# Reading a nanobody interface with cytosolic iron-sulfur assembly component 2A

We start with a nanobody that sits against a mostly helical face of its target, cytosolic iron-sulfur assembly component 2A. Every structure and outcome here is computed by a model, and nothing is measured.

The target: MERVSGLLSRTLNRVLWLSGLFERGAARQPRIMEEKALEVYDLIRTIRDPEKPNTLEELEVVSESCVEVQEINEEDYLVIIRFTPTVPHCSLATLIGLCLRVKLQRCLPFKHKLEIYISEGTHSTEEDINKQINDKERVAAAMENPNLREIVEQCVLEPD

The starting nanobody: QVQLVESGGGLVQAGGSLRLSCTASGRSISDFTMAWFRQAPGKERDRVSAISWSGGSTWYHDSVKGRFTISRDNAKNTVYLQMNSLKPEDTAVYYCAAADIFLLDSPEFYDYWGQGTQVTVSS

Here is the predicted structure of the unmutated complex.
């Protein structure tokens, strides 16, 4: 089993990727996960905040370290995102979580399962927010509301 | 698909108590975040309280915190708002609403609404 995962493993893989020390064999697999994580980050960094005229990257709601990709099996990946809303409003956190899920479901070019979490200790109701963001059927039902859909679509729209 | 019916409104003296009920039909309330909104004459509809679909989280507007309690009884398919220490400024039409996700504070994000029940608090 040559799969590399976790925060320590991810940090080590980034250092090795930058140094070029593991260009052969096992180092290629951690580099592939790193490249997948950067691909995910590229998609979410430009999402617009629902309340401010800024992107999630500009507001530090997300950063490169917020994204982890693990291989489930060949060509099937687990994507894990932790984000930090700018204010402790439950509706903002929920909206950002919906935007992340919609953008990645629409635009990510590889097969994946998606887990999205608010960073620990940022909201008093984070358990319910995390559960609902990760519930595909609940999100799909919620997105049938046209007012909610309009806000999410405006946020995930690609910049010019 | 889901119908919500409120009851328990009426006229009460300041300092008094009322319990509002909202009974759902068509689907189980265990599928929904449930909320109470209120609208006084000439005012916008404001969220008073909410309880998550899981029942693990509640929210209260600052003006009612400590006086009002939201609860759910999934076996009766009913959500309650216990209103204590009522004040004249609590006078409004109270609406029950349902949404799939917790913590949407604006009325436009709730898909299902009851007809409203009048609460009048006399001084």
């Amino acid at each position: 089993m040559e799969r590399v995962s976790g925060l320590l493993s991810r940090t080590l893989n980034r250092v090795l990727w930058l140094s070029g020390l593991f260009e052969r064999g096992a180092a290629r697999q951690p580099r592939i996960m790193e490249e997948k994580a950067l691909e995910v980050y590229d998609l979410i960094r430009t999402i617009r905040d629902p309340e401010k005229p800024n992107t999630l990257e500009e507001l530090e709601v997300v950063s490169e370290s917020c994204v982890e990709v693990q291989e489930i099996n060949e060509e099937d990946y687990l994507v894990i995102i932790r984000f930090t809303p700018t204010v402790p409003h439950c509706s903002l956190a929920t909206l950002i979580g919906l935007c992340l899920r919609v953008k990645l479901q629409r635009c990510l070019p590889f097969k994946h399962k998606l887990e999205i979490y608010i960073s620990e200790g940022t909201h008093s109701t984070e358990e319910d927010i995390n559960k609902q963001i990760n519930d595909k059927e609940r999100v799909a039902a919620a997105m049938e509301n046209p007012n909610l859909r309009e806000i999410v679509e405006q946020c995930v729209l690609e910049p010019d | 698909q889901v119908q919500l019916v409120e009851s328990g409104g009426g006229l009460v003296q300041a300092g008094g108590s009322l319990r509002l009920s909202c009974t759902a039909s068509g689907r189980s309330i265990s599928d929904f975040t449930m909320a109470w909104f209120r609208q006084a004459p000439g005012k916008e509809r404001d969220r008073v309280s909410a309880i998550s679909w899981s029942g693990g989280s509640t929210w209260y507007h600052d003006s009612v915190k400590g006086r009002f309690t939201i609860s759910r009884d999934n076996a009766k398919n009913t959500v309650y708002l216990q209103m204590n220490s009522l004040k004249p400024e609590d006078t409004a039409v109270y609406y029950c609403a349902a949404a799939d996700i917790f913590l949407l504070d604006s009325p436009e994000f709730y898909d299902y609404w009851g007809q409203g029940t009048q609460v009048t608090v006399s001084s």

Numbering runs sequentially along each chain, with no antibody scheme. The nanobody's CDR3 loop covers the most ground: Ile101 rests against target Gln132, Arg138 and Ala142, Phe102 and Leu103 lie near target Thr125 and Ile129, and Phe109 meets target Asn147, Leu148 and Ile151. In CDR2, Ser52, Ser54 and Ser57 hydrogen-bond to target Asp128, with Trp53 packed alongside. From CDR1, the backbone of Asp31 bonds to target Arg138.

Each step mutates the best nanobody so far, which we call the incumbent.

## 1. Positions 104, 105 and 109

Leu104 to Ser, Asp105 to Leu and Phe109 to Pro together rank far worse. The model cannot place this variant with confidence. Proline removes the aromatic ring from target Leu148 and Ile151 and constrains the backbone, a plausible cost, though we cannot separate the mutations.

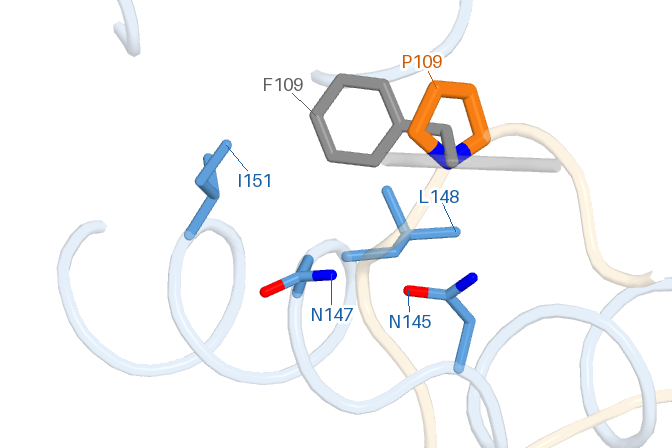
Phe109 to Pro, overlaid on the earlier pose, with the old side chain gray, the new one orange, and target Asn145, Asn147, Leu148 and Ile151 blue. Each close-up shows one of several predicted models, with close polar atoms joined by dashes; the discussion ignores those that don't recur across predictions.

## 2. Positions 31, 109 and 110

Asp31 to Glu, Phe109 to Tyr and Tyr110 to Trp are predicted to be harmful as a set. Glu31 keeps the backbone bond to target Arg138, and position 110 still only grazes target Asn145. Tyr109 loses target Ile151, which may matter more than the packing that binder Leu104 gains.

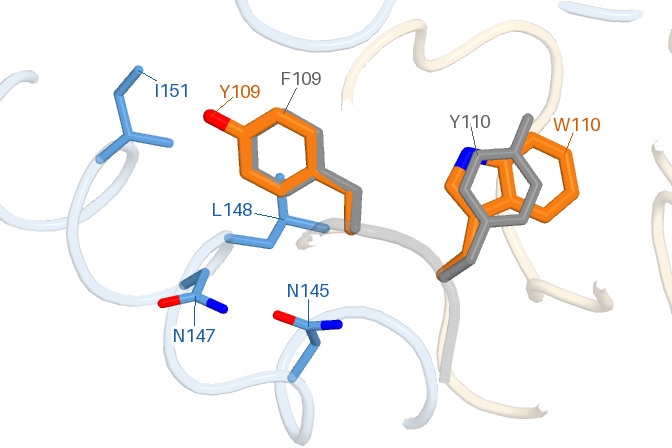
Phe109 to Tyr and Tyr110 to Trp, beside target Asn145, Asn147, Leu148 and Ile151.

## 3. Position 57

With Ser57 to Asn, the design ranks worse. Asparagine still hydrogen-bonds to target Asp128, but the backbone bond goes, and CDR3 loses packing on target Thr125 and Ile129. Perhaps this spot suits a polar side chain as small as serine.

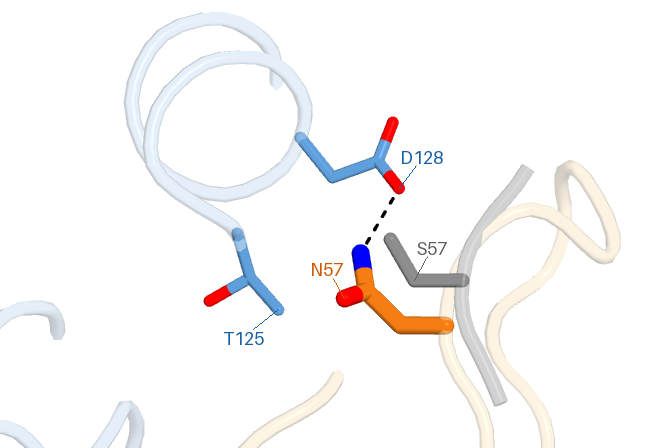
Ser57 to Asn, with target Thr125 and Asp128.

## 4. Position 103

Leu103 to His ranks worse. Histidine keeps leucine's contacts with target Cys90 and Ile129, adds Thr125, and bonds backbone to backbone with Ser91. Meanwhile, binder Ser52 and Ser54 release target Asp128, and Trp53 leaves target Lys131. The local gain may come with a poorer overall fit in this background.

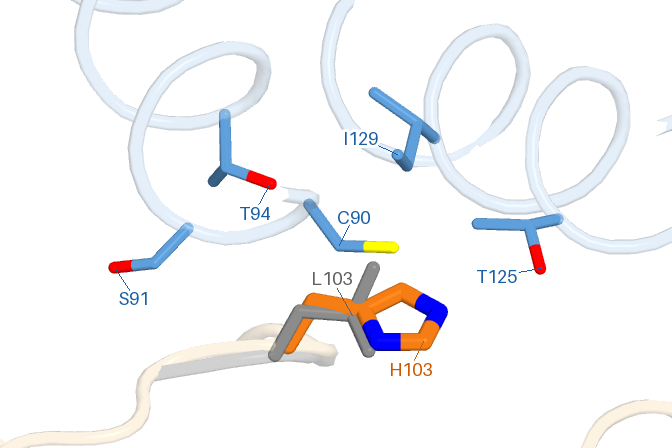
Leu103 to His, among target Cys90, Ser91, Thr125 and Ile129.

## 5. Positions 31, 54 and 100

Asp31 to Thr, Ser54 to Thr and Asp100 to Arg are predicted to be harmless, ranking about level with the incumbent, which stays. Thr54 has no stable contact, and CDR2 loses bonds to target Asp128, while binder Asp105 gains one to target Ser91. Notice that positions 31 and 100 still hold target Arg138. They do so through their backbones, which may explain their tolerance.

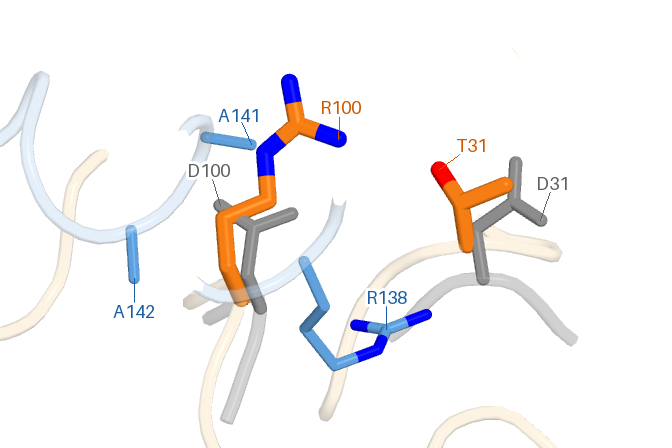
Asp100 to Arg and Asp31 to Thr, near target Arg138, Ala141 and Ala142.

## 6. Positions 56, 57 and 111

Combine Gly56 to Leu, Ser57 to Asp and Asp111 to Asn, and the design ranks far worse. Leu56 finds target Ser124, but position 57 stops bonding to target Asp128, and position 111 to target Asn145. Repulsion between the new aspartate and Asp128 is a reasonable suspect.

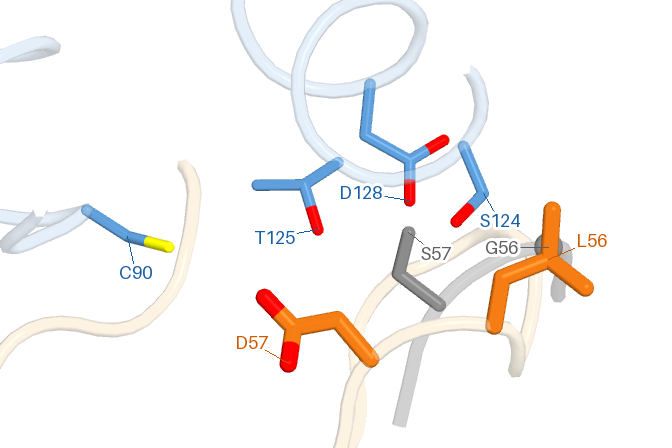
Ser57 to Asp and Gly56 to Leu, with target Cys90, Ser124, Thr125 and Asp128.

## 7. Position 105

Asp105 to Tyr is predicted to be very harmful. The aspartate only brushes target Ser91, yet the variant has no reliable placement. The contacts do not explain this; an effect on loop shape is one possibility.

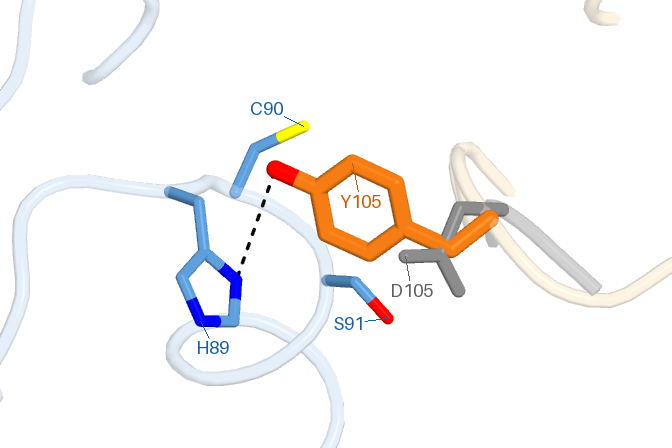
Asp105 to Tyr, near target His89, Cys90 and Ser91.

## 8. Position 109

On its own, Phe109 to Tyr ranks worse. The ring still lies on target Asn147, Leu148 and Ile151, and its backbone gains a bond to Asn145, while binder Trp53 loses target Gln132. A hydroxyl may suit this greasy patch poorly, but the contacts give no clear cause.

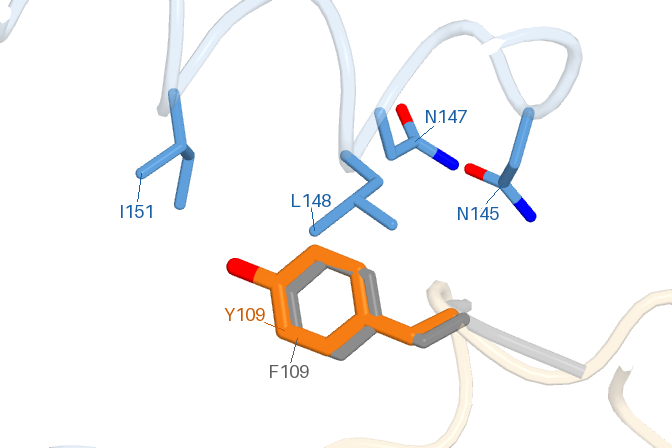
Phe109 to Tyr, against target Asn145, Asn147, Leu148 and Ile151.

## 9. Positions 101, 105 and 111

Ile101 to Leu, Asp105 to Leu and Asp111 to Thr rank far worse as a group. Leu101 trades target Arg138 for Thr94 and Leu98. Leu105 remains at the fringe, and Thr111 gives up the hydrogen bond to target Asn145. This step alone cannot assign the blame.

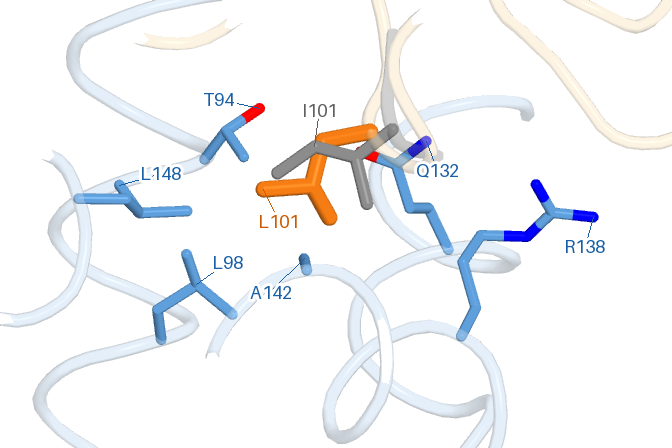
Ile101 to Leu, among target Thr94, Leu98, Gln132, Arg138 and Ala142.

## 10. Positions 101, 103 and 108

The variant with Ile101 to Thr, Leu103 to Gly and Glu108 to Ile ranks far worse. Its position is too uncertain to read contacts from. The first two mutations strip away hydrophobic surface that meets target Ala142 and Ile129 in the incumbent, and the third alters a residue whose backbone holds target Asn145 and Asn147. Any of them could contribute.

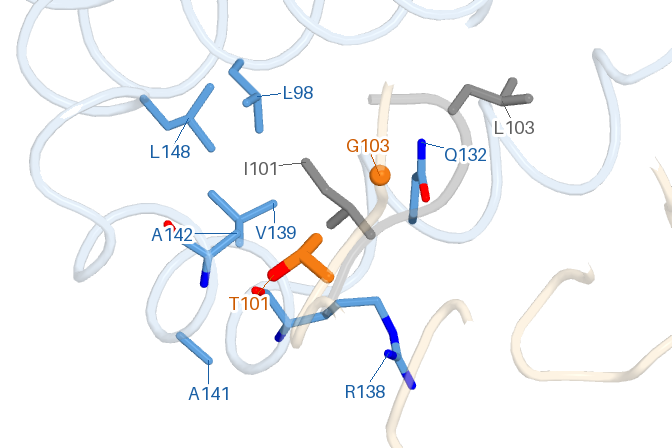
Ile101 to Thr and Leu103 to Gly, overlaid on the earlier pose, with target Leu98, Gln132, Arg138 and Ala142.

## 11. Position 102

Phe102 to Leu is predicted to be harmful. Leucine keeps the backbone bond to target Gln132, adds one to Thr94, and shifts its packing from Thr125 to Asp128 and Ile129. But binder Trp53, Ile101 and Leu103 all lose packing, so the ring may help position its neighbours.

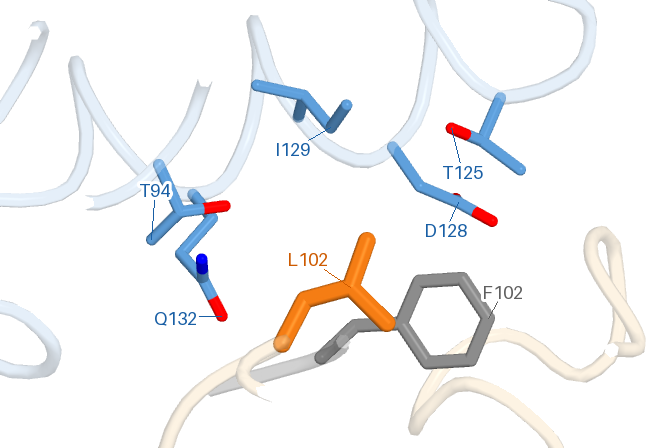
Phe102 to Leu, with target Thr94, Thr125, Asp128, Ile129 and Gln132.

## 12. Position 101

On its own, Ile101 to Leu ranks better and becomes the incumbent. Leucine keeps target Gln132, Arg138 and Ala142 and also reaches Thr94 and Leu98. Binder Trp53 gains a hydrogen bond to Gln132, while Leu103 leaves target Cys90.

Leucine is the same size as isoleucine but branches farther from the backbone, which probably fits the space between these helices better. Step 9's loss therefore seems to involve the mutations at 105 or 111.

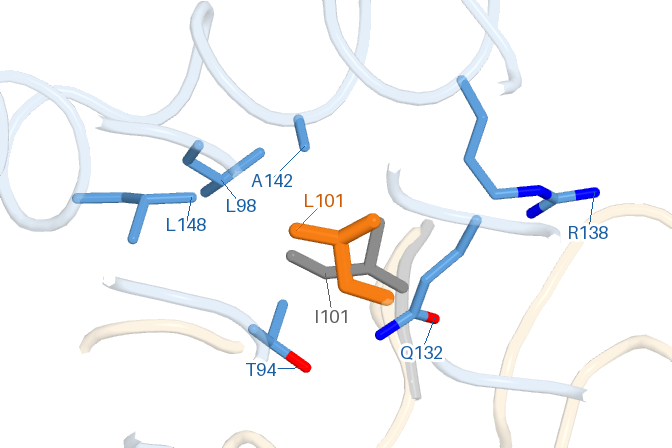
Ile101 to Leu, with target Thr94, Leu98, Gln132, Arg138 and Ala142.

## 13. Position 54

Now carrying Leu101, we take Ser54 to Leu, and it ranks worse. A hydrogen bond to target Asp128 gives way to packing against Lys131, and binder Ser52 and Ser57 also lose bonds to Asp128. Similar losses are tolerated in step 5, so the trouble may be a greasy side chain in charged surroundings.

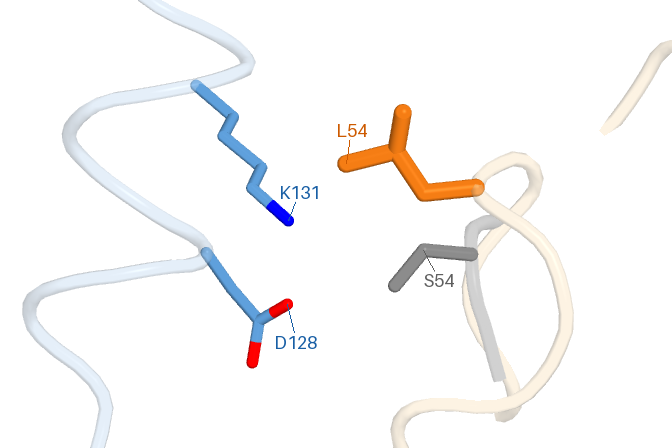
Ser54 to Leu, beside target Asp128 and Lys131.

## 14. Positions 54, 100 and 103

Ser54 to Asp, Asp100 to Tyr and Leu103 to His are together predicted to be helpful, and all join Leu101 in the incumbent. Asp54 exchanges the bond to target Asp128 for a salt bridge with Lys131. Tyr100 retains the old contacts with target Arg138, Ala141 and Ala142. His103 stays on target Ile129 and moves from Ser91 to Cys90. Elsewhere, binder Leu104 settles onto target Ser91, Thr94 and Leu95, while binder Ser52 and Trp53 give up some contacts.

The charge pairing and extra packing are plausible reasons, but no single mutation earns the credit. Recall that His103 ranks worse in step 4: here it is either offset or better accommodated.

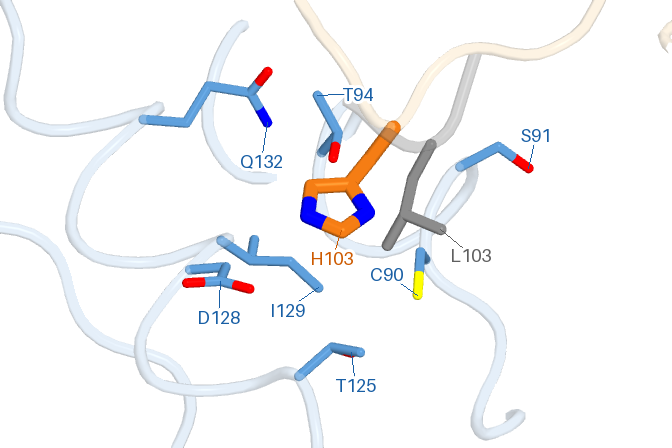
Leu103 to His, with target Cys90, Ser91, Thr94 and Ile129.

## 15. Positions 57, 104 and 109

Ser57 to Asp, Leu104 to Phe and Phe109 to Arg rank far worse than this incumbent. No trustworthy arrangement emerges. Judging from the incumbent, we may be putting an acid beside target Asp128, crowding target Thr94 and Leu95, and setting a charge on target Leu148 and Ile151.

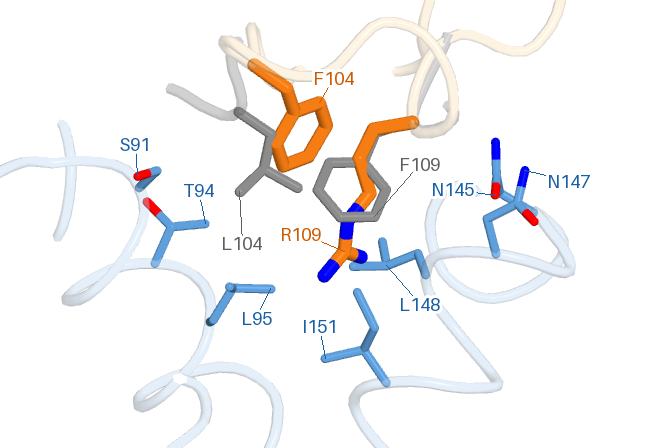
Phe109 to Arg and Leu104 to Phe, overlaid on the earlier pose, with target Thr94, Leu95, Leu148 and Ile151.

## 16. Positions 53, 57 and 102

Trp53 to Ser, Ser57 to Glu and Phe102 to Arg are predicted to be very harmful in combination. Arg102 forms a salt bridge with target Asp128, but Glu57 brings a like charge near that same residue, and Ser53 loses tryptophan's packing on target Gln132 and Arg138. The new bridge apparently cannot cover those costs.

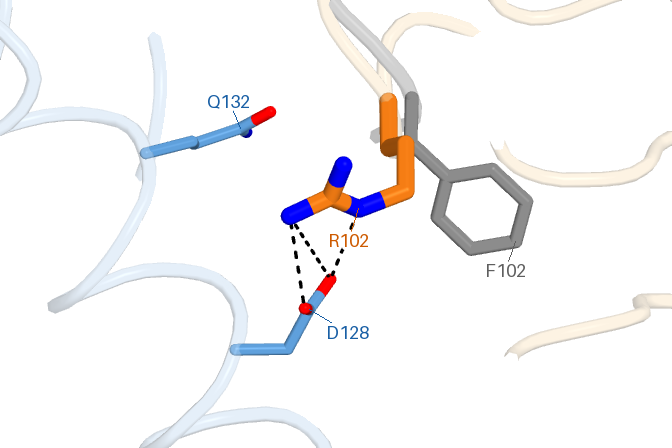
Phe102 to Arg, beside target Asp128 and Gln132.

## What this target wants

The overall best is the design from step 14, carrying Ser54 to Asp, Asp100 to Tyr, Ile101 to Leu and Leu103 to His. It ranks far better than the start, and its interface is predicted with confidence.

Its sequence: QVQLVESGGGLVQAGGSLRLSCTASGRSISDFTMAWFRQAPGKERDRVSAISWDGGSTWYHDSVKGRFTISRDNAKNTVYLQMNSLKPEDTAVYYCAAAYLFHLDSPEFYDYWGQGTQVTVSS

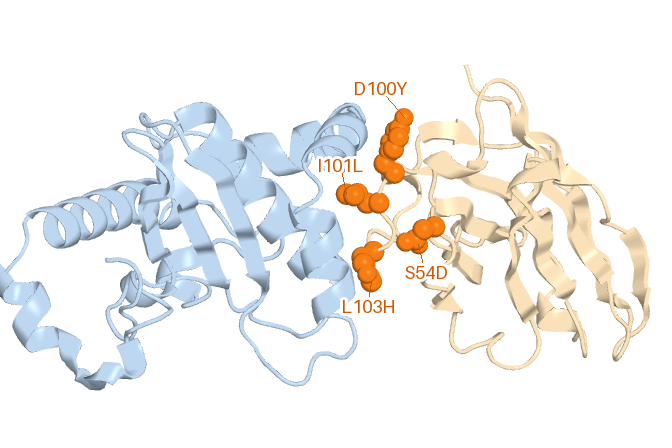
The whole final complex, with the target pale blue, the nanobody pale orange, and side chains that differ from the start as orange spheres.

The predictions favor well-fitted hydrophobic side chains in CDR3. Leucine at 101, reaching target Leu98, is the one gain isolated by a single mutation. Phenylalanine beats leucine at 102 and tyrosine at 109, where it covers target Leu148 and Ile151. Binder Leu104 and Trp53 add packing, though neither is tested alone.

Around that core, the predictions favor a small serine at 57 facing target Asp128, and keeping the aspartates at 105 and, less certainly, 111. Asp54, paired with target Lys131, is favored in company with Tyr100 and His103. Positions 31 and 100 hold target Arg138 by their backbones and appear to accept varied side chains.

What the predictions discourage is acid at 57, leucine at 54, tyrosine at 105, and combinations that shrink the hydrophobic core or put charge into it.